The target is a contact-dependent growth inhibition system immunity protein from Chitinophaga.

Target sequence: MSTYIDNTIETLENKIWEYKKFPTILIETCHNARKKKIKDLSLNELRTLLQQDIGVPYILPSVMEILEKDLLADSRFYPGDLLLAAISMSDRTWKQHTETGMRLKALLDDAVQREDWRVNSKIQDAVERFRNARVLA

Starting minibinder: MPEFSLESLARFYEQEFEMISEALKGFENNPVAMAYREILRALLKAMRESEDPEEKLILIQIFEILLVELERLVEEAKRRQ

Backbone model:
Amino acid sequence: MSTYIDNTIETLENKIWEYKKFPTILIETCHNARKKKIKDLSLNELRTLLQQDIGVPYILPSVMEILEKDLLADSRFYPGDLLLAAISMSDRTWKQHTETGMRLKALLDDAVQREDWRVNSKIQDAVERFRNARVLA
Amino acid sequence: MPEFSLESLARFYEQEFEMISEALKGFENNPVAMAYREILRALLKAMRESEDPEEKLILIQIFEILLVELERLVEEAKRRQ
């Protein structure tokens, strides 16, 4: 159960982004997502925040709950794109979340052994890089 | 933009382009979708080569609009399959 689901990233970080208007859709998306309770974030919002390294300590438990239920959840583009965003986070980021990274690695170690494991090559390559990442050794 | 650099924005759009390009596999016979992809690719190149922050931002804004339209094409095509 995620500890932070009734909170917003804005309050958890104690930092208000002050934009009079948004120069890009990405900035608007991230700004608005930081003001939502984490339980109300869409899969696409979670993927976007992971890609931007925003609020990761607070959303990662929720992302893990989703991946544990549906490893190949489709957030916007194709099945597995949320997983791809998570495992593509930098080694610096994962170094701060090694217990969670080990949980995700264990989940992937099991999943790749299944006969029905079928993902595009981009996801497959990223999964192999993540499973062998030094930060998780 | 105190929380975002133009470099981090450009890196995000490179990732988005890679994702939509993967989603387009299987639609190579759709000339409109292929045209959008090539325009998006050219915009990424222009973003990387620009030395003017205001120019970069305009290129990003155009990219976002075209990406939304391409995404709609991909979603419609998925429903028809």

All structures and outcomes here are computed predictions, not measurements.

Round 1 combines E3P, E16D, E18D and M19E. The binder's Glu3 pairs with target Lys15 and rests on Trp17, while its Glu16 forms salt bridges to target Arg47 and Arg76. Binder Glu16 and Met19 both touch target Phe77, and Glu18 grazes target Lys122. When these substitutions are modeled, the complex is essentially unaffected, so the starting design remains the baseline. Asp16 keeps the salt bridges and Glu19 gains bonds to target Tyr78 and Lys122, but Pro3 loses contact. Gains and losses may cancel.

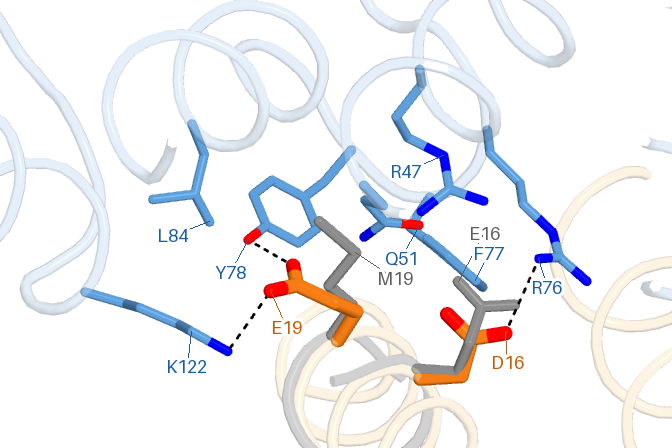
M19E and E16D near target Arg47, Arg76, Phe77 and Lys122, with old side chains gray, new ones orange and target residues blue. Only one of the repeated predictions is pictured each time, with dashes for its possible hydrogen bonds; the text goes by what most predictions agree on, which may be fewer bonds.

Round 2 tries F12I, I20A, L57R and I60K. Binder Phe12 lies against target Leu26, Thr48 and Gln51, while Ile20, Leu57 and Ile60 touch target Phe77, Pro23 and Thr24, respectively. If these changes were made, binding would probably be severely compromised, and the baseline stands. The binder can no longer be placed reliably. Shrinking two hydrophobic contacts and charging two others plausibly removes too much nonpolar surface.

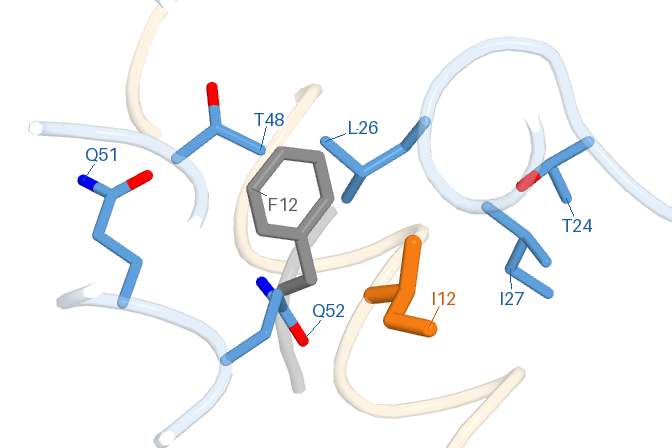
F12I beside target Leu26, Thr48 and Gln51.

Round 3 makes L9S and F12Q. Binder Leu9 touches target Leu26 and Ile27, and Phe12 shares Leu26. For this binder, the pair is predicted to help binding greatly, and it becomes the baseline. Ser9 hydrogen-bonds to target Thr24, and Gln12 to target Gln51 and Gln52. Binder Tyr13 also takes over from Glu64 in bonding to the target's Leu26 backbone. The likely lesson is that this partly polar patch prefers hydrogen-bond partners to hydrophobic bulk, though the credit is shared.

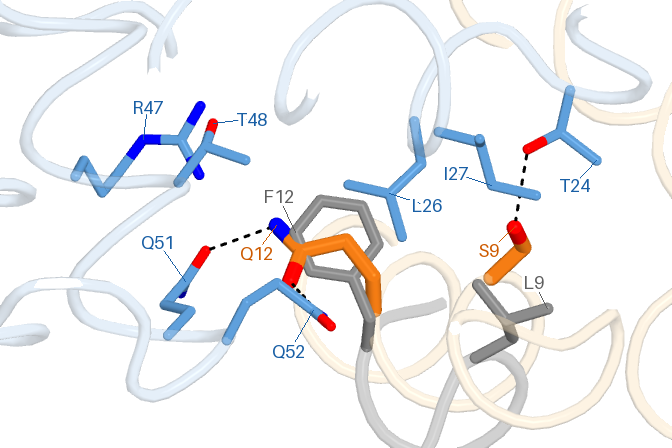
F12Q and L9S among target Thr24, Leu26, Gln51 and Gln52.

Round 4 tests E64W and E71A. Binder Glu64 sits against target Thr24 and Ile25 and hydrogen-bonds to the Ile25 backbone, while Glu71 pairs with target Arg76. In the model, the complex is strongly destabilized, and both substitutions are dropped. No dependable binding arrangement emerges. Tryptophan cannot accept a hydrogen bond as a carboxylate does, and alanine cannot form a salt bridge, so either loss could matter.

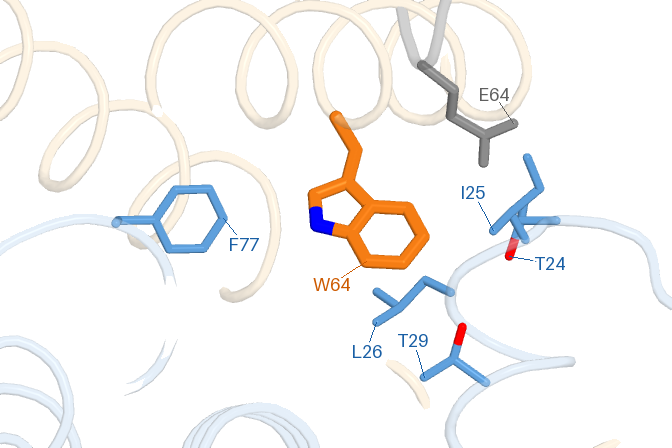
E64W next to target Thr24, Ile25 and Leu26.

Round 5 pairs M19L with E71Q. Binder Met19 now touches target Arg47, Phe77 and Tyr78, and Glu71 has its salt bridge to target Arg76. With these changes, binding would probably be about the same, so the baseline is retained. Leu19 keeps methionine's neighbors, and Gln71 hydrogen-bonds to Arg76, although binder Glu16 loses its salt bridge there. A neutral polar group at 71 seems sufficient.

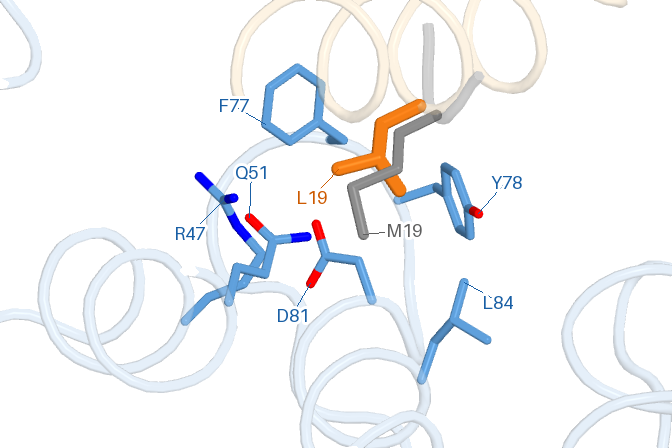
M19L beside target Arg47, Phe77 and Tyr78.

Round 6 repeats M19L, this time with E71Y, replacing the same two side chains. This combination is predicted to hinder binding badly and is discarded. Tyr71 lies against target Arg76 and Phe77 without a hydrogen bond, and binder Gln15 loses its bond to target Gln51. Because only position 71 differs from round 5, the tyrosine is implicated. Arg76 apparently wants a flexible polar partner there rather than a ring.

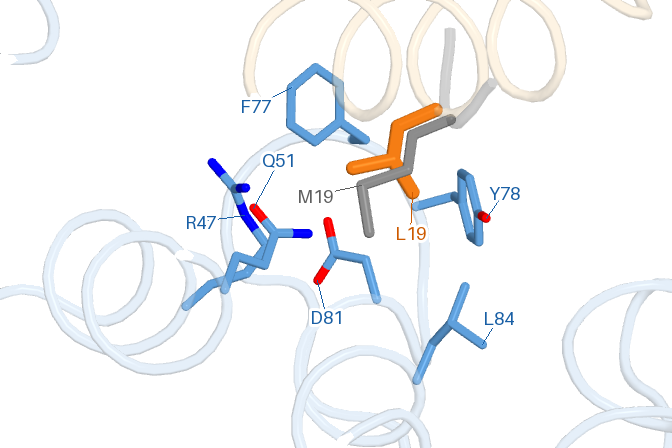
M19L with target Phe77, Tyr78 and Asp81.

Round 7 introduces Q15R and K45R. Binder Gln15 hydrogen-bonds to target Gln51, while Lys45, on the second helix, has no lasting target contact. When the pair is modeled, the complex is stabilized, giving a new baseline. Arg15 lies against Gln51 without the hydrogen bond, Tyr13 settles onto target Leu26, and Met19 trades target Tyr78 for Asp81. Arg45 stays off the interface. Better packing along the first helix may be responsible, but neither substitution is isolated.

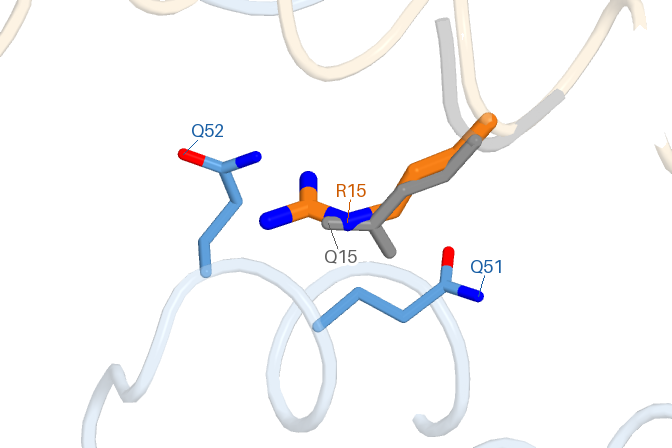
Q15R alongside target Gln51 and Gln52.

Round 8 makes E16K and E64L. Binder Glu16 pairs with target Arg76 and touches Phe77, and Glu64 holds the target's Ile25 backbone. If these were made, binding would probably be heavily compromised, so the baseline stays. The prediction finds no trustworthy placement. Lysine would put a positive charge beside an arginine, and leucine's side chain cannot hydrogen-bond.

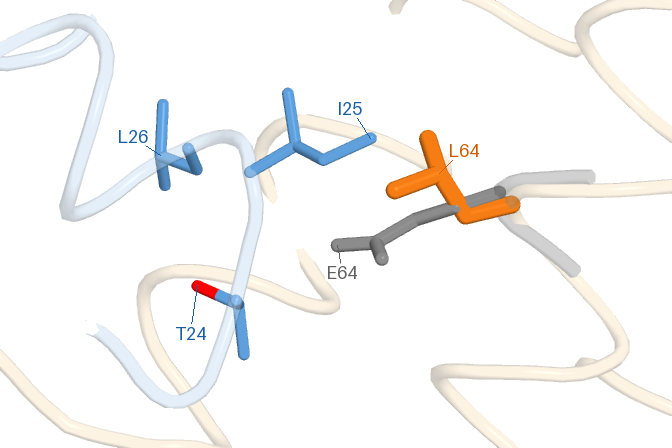
E64L near target Thr24, Ile25 and Leu26, with the variant overlaid on the earlier design's pose.

Round 9 tries M19Y and K78V. Binder Met19 contacts target Phe77 and Asp81, and binder Lys78 only brushes Phe77. Together they are expected to hinder binding severely, and neither is kept. The binder's position becomes uncertain, leaving no contacts to interpret. Since variants with leucine or glutamate at 19 hold up, a rigid ring may be too bulky, though Val78 could also contribute.

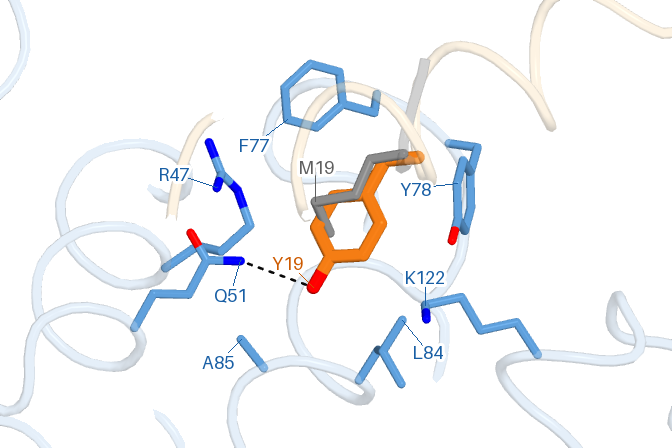
M19Y among target Arg47, Phe77, Tyr78 and Leu84.

Round 10 combines S8I, E18D, A46G and E75K. Binder Ser8 skims target Leu26 and Gln52, and the other three have no persistent target contact. The modeled complex is stabilized, and all four enter the baseline. Ile8 remains peripheral, Asp18 and Lys75 just reach target Lys122 and Arg76, respectively, and Gly46 touches nothing on the target. Binder Glu71 lies more closely against Arg76, but these small shifts do not really explain the gain.

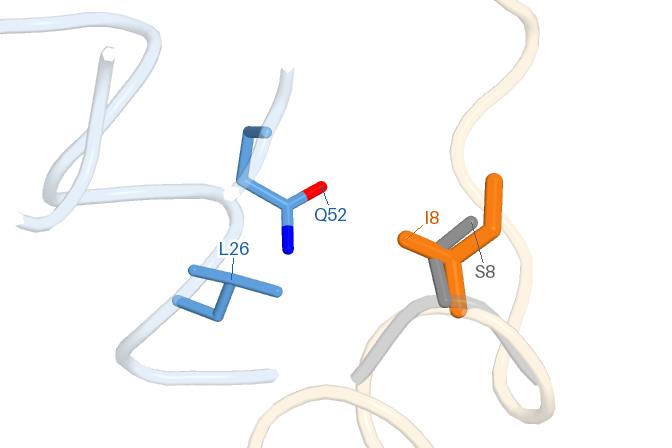
S8I near target Leu26 and Gln52.

Round 11 tests S9N and I20V. Binder Ser9 hydrogen-bonds to target Thr24, and Ile20 rests on target Phe77. With both changes, binding would probably be much weaker, so the baseline holds. Val20 still reaches Phe77, but Asn9 loses Thr24, and binder Tyr13 loses its bond to the target's Leu26 backbone. Serine's small hydroxyl may fit where a longer amide cannot, although valine is not tested separately.

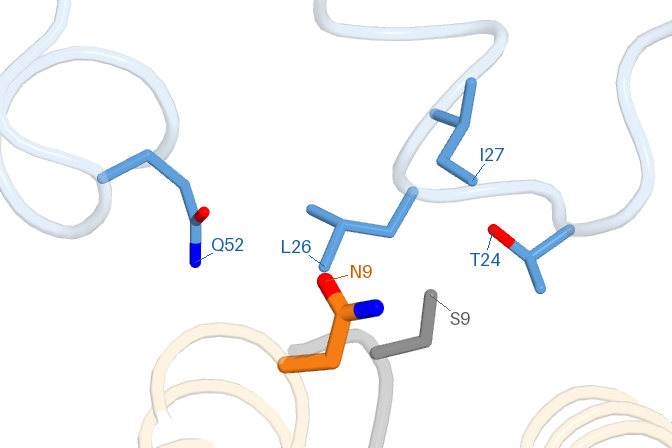
S9N near target Thr24, Leu26 and Gln52.

Round 12 makes E16D and R80A. Binder Glu16 engages target Arg76 and Phe77, while Arg80 has no regular target partner. The pair is predicted to be roughly binding-neutral and is not carried forward. Asp16 preserves both interactions. As in round 1, charge at 16 seems to matter more than length.

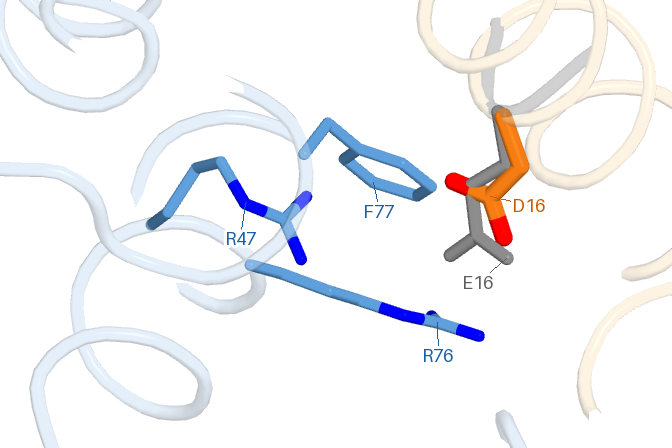
E16D facing target Arg47, Arg76 and Phe77.

Round 13 tries V68D and K78R. Binder Val68 has no stable target contact, and Lys78 grazes target Phe77. When these are modeled, the complex is destabilized, and the baseline is unchanged. Asp68 gains a salt bridge to target Arg76 and Arg78 bonds to the Phe77 backbone, yet binder Ser9 lets go of target Thr24. The new bonds may shift the binder at the expense of a more useful contact.

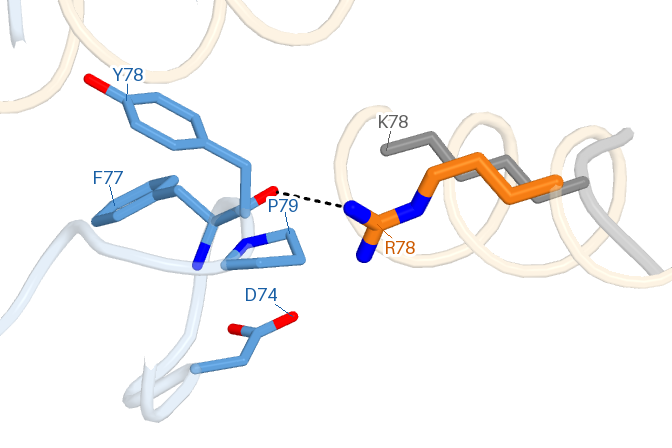
K78R beside target Phe77 and Tyr78.

Round 14 pairs E16A with L57I. Binder Glu16 is paired with target Arg76, and Leu57 covers target Pro23. If these were made, binding would probably be greatly compromised, so both are set aside. No convincing complex is predicted. Losing the acid at 16 is the more obvious suspect, but isoleucine's branching could also disturb the fit against Pro23.

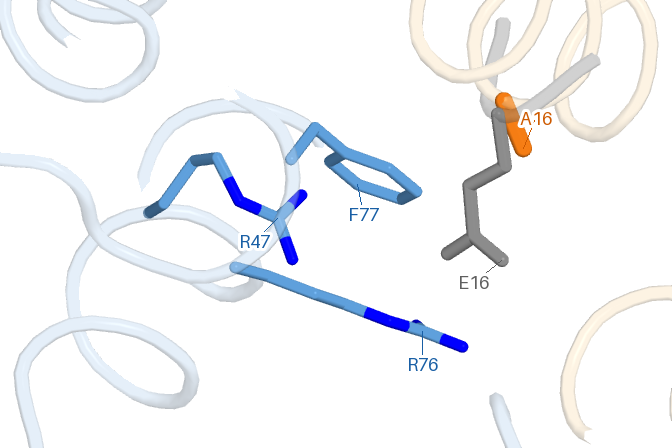
E16A near target Arg47, Arg76 and Phe77.

Round 15 introduces E22Y and E64S. Binder Glu22 touches target Tyr78 and Asn120, and Glu64 bonds to the target's Ile25 backbone. These are predicted to hinder binding sharply and are not adopted. Tyr22 keeps the same neighbors, but Ser64 hardly reaches Ile25, and binder Tyr13 loses target Leu26. Serine is probably too short to maintain the backbone bond.

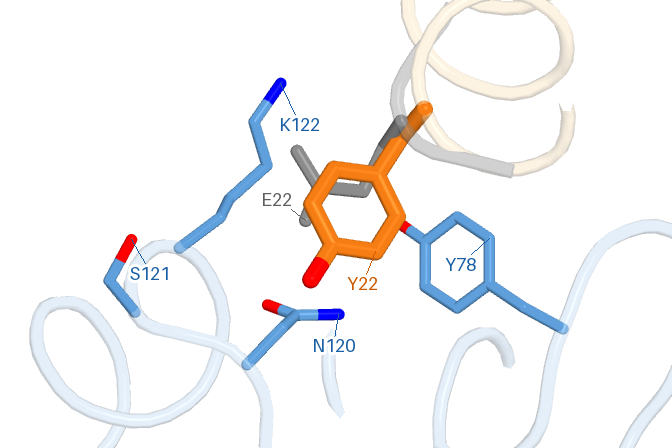
E22Y beside target Tyr78, Asn120 and Lys122.

Round 16 makes R15H and E64I. Binder Arg15 lies along target Gln51, and Glu64 again starts out bonded to target Ile25. In the model, the complex is strongly destabilized, leaving the baseline in place. The binder has no well-defined placement. Histidine may contribute, but every variant replacing Glu64 fares much worse, which suggests that its backbone hydrogen bond matters.

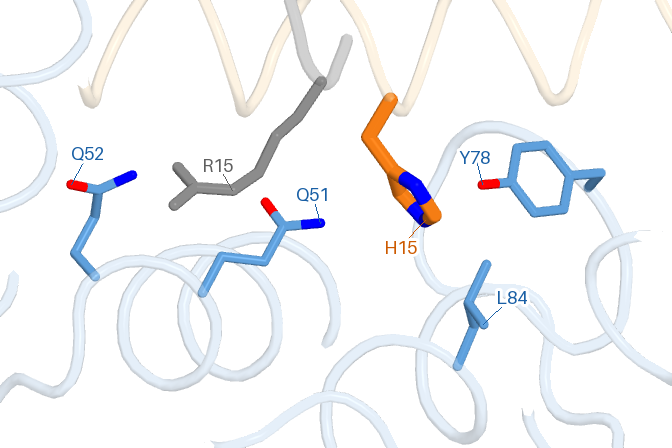
R15H near target Gln51 and Gln52.

Round 17 tests F4E and E22I. Binder Phe4, in the N-terminal loop, nestles among target Trp17, Tyr19, Ile27, Cys30 and Ile54, while Glu22 touches target Tyr78 and Asn120. With these substitutions, binding would probably be largely untouched, and the baseline stays. Glu4 loses the hydrophobic patch, while binder Ser5 picks up target Ile27 and Ile22 adds target Lys122. Either these compensate, or Phe4 matters less than its contacts suggest.

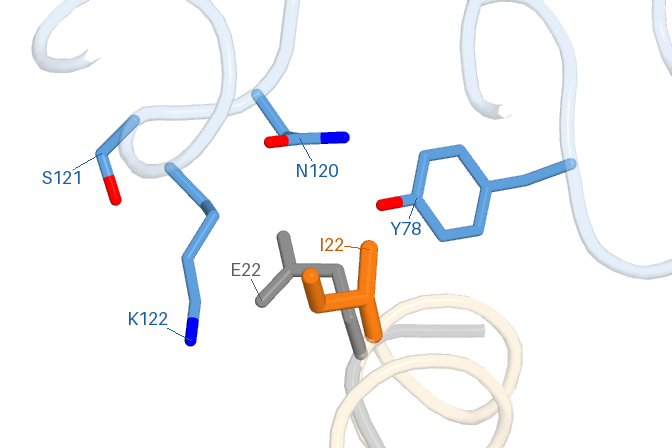
E22I among target Tyr78, Asn120 and Lys122.

The best design is the round 10 baseline, carrying S8I, L9S, F12Q, Q15R, E18D, K45R, A46G and E75K. It is predicted to bind far better than the starting design, with a confidently modeled interface.

Final sequence: MPEFSLEISARQYEREFDMISEALKGFENNPVAMAYREILRALLRGMRESEDPEEKLILIQIFEILLVELERLVKEAKRRQ

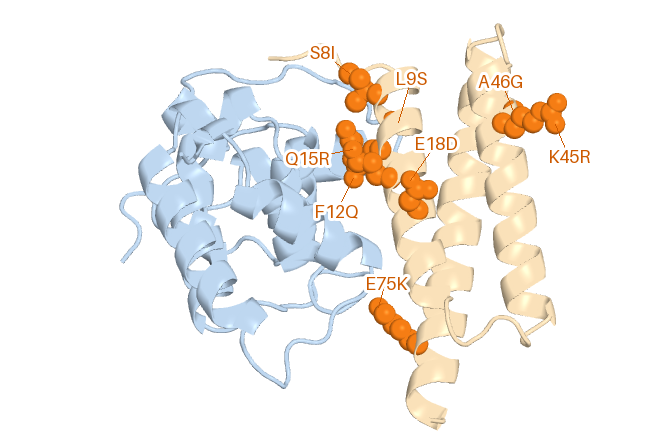
The final complex, with the target pale blue, the binder pale orange and side chains that differ from the start as orange spheres.

The predictions favor a binder that meets the target's Pro23 to Leu26 stretch and neighboring glutamines with well-placed hydrogen bonds. That means a small Ser9 for target Thr24, Gln12 for Gln51 and Gln52, Tyr13 for the Leu26 backbone and Glu64 for the Ile25 backbone, with Arg15 lying against Gln51. Target Arg76 appears to want an acid at binder position 16 and glutamate or glutamine at 71. The favored designs also keep binder Met19 and Ile20 on target Phe77, and Leu57 and Ile60 on target Pro23 and Thr24. Binder positions 4 and 22 look more forgiving.

Since the substitutions come in groups, most cautions are inferences. The predictions argue against replacing Glu64, removing the acid at 16, putting tyrosine at 19 or 71, charging 57 and 60, or adding bonds elsewhere at the cost of Ser9's hold on target Thr24.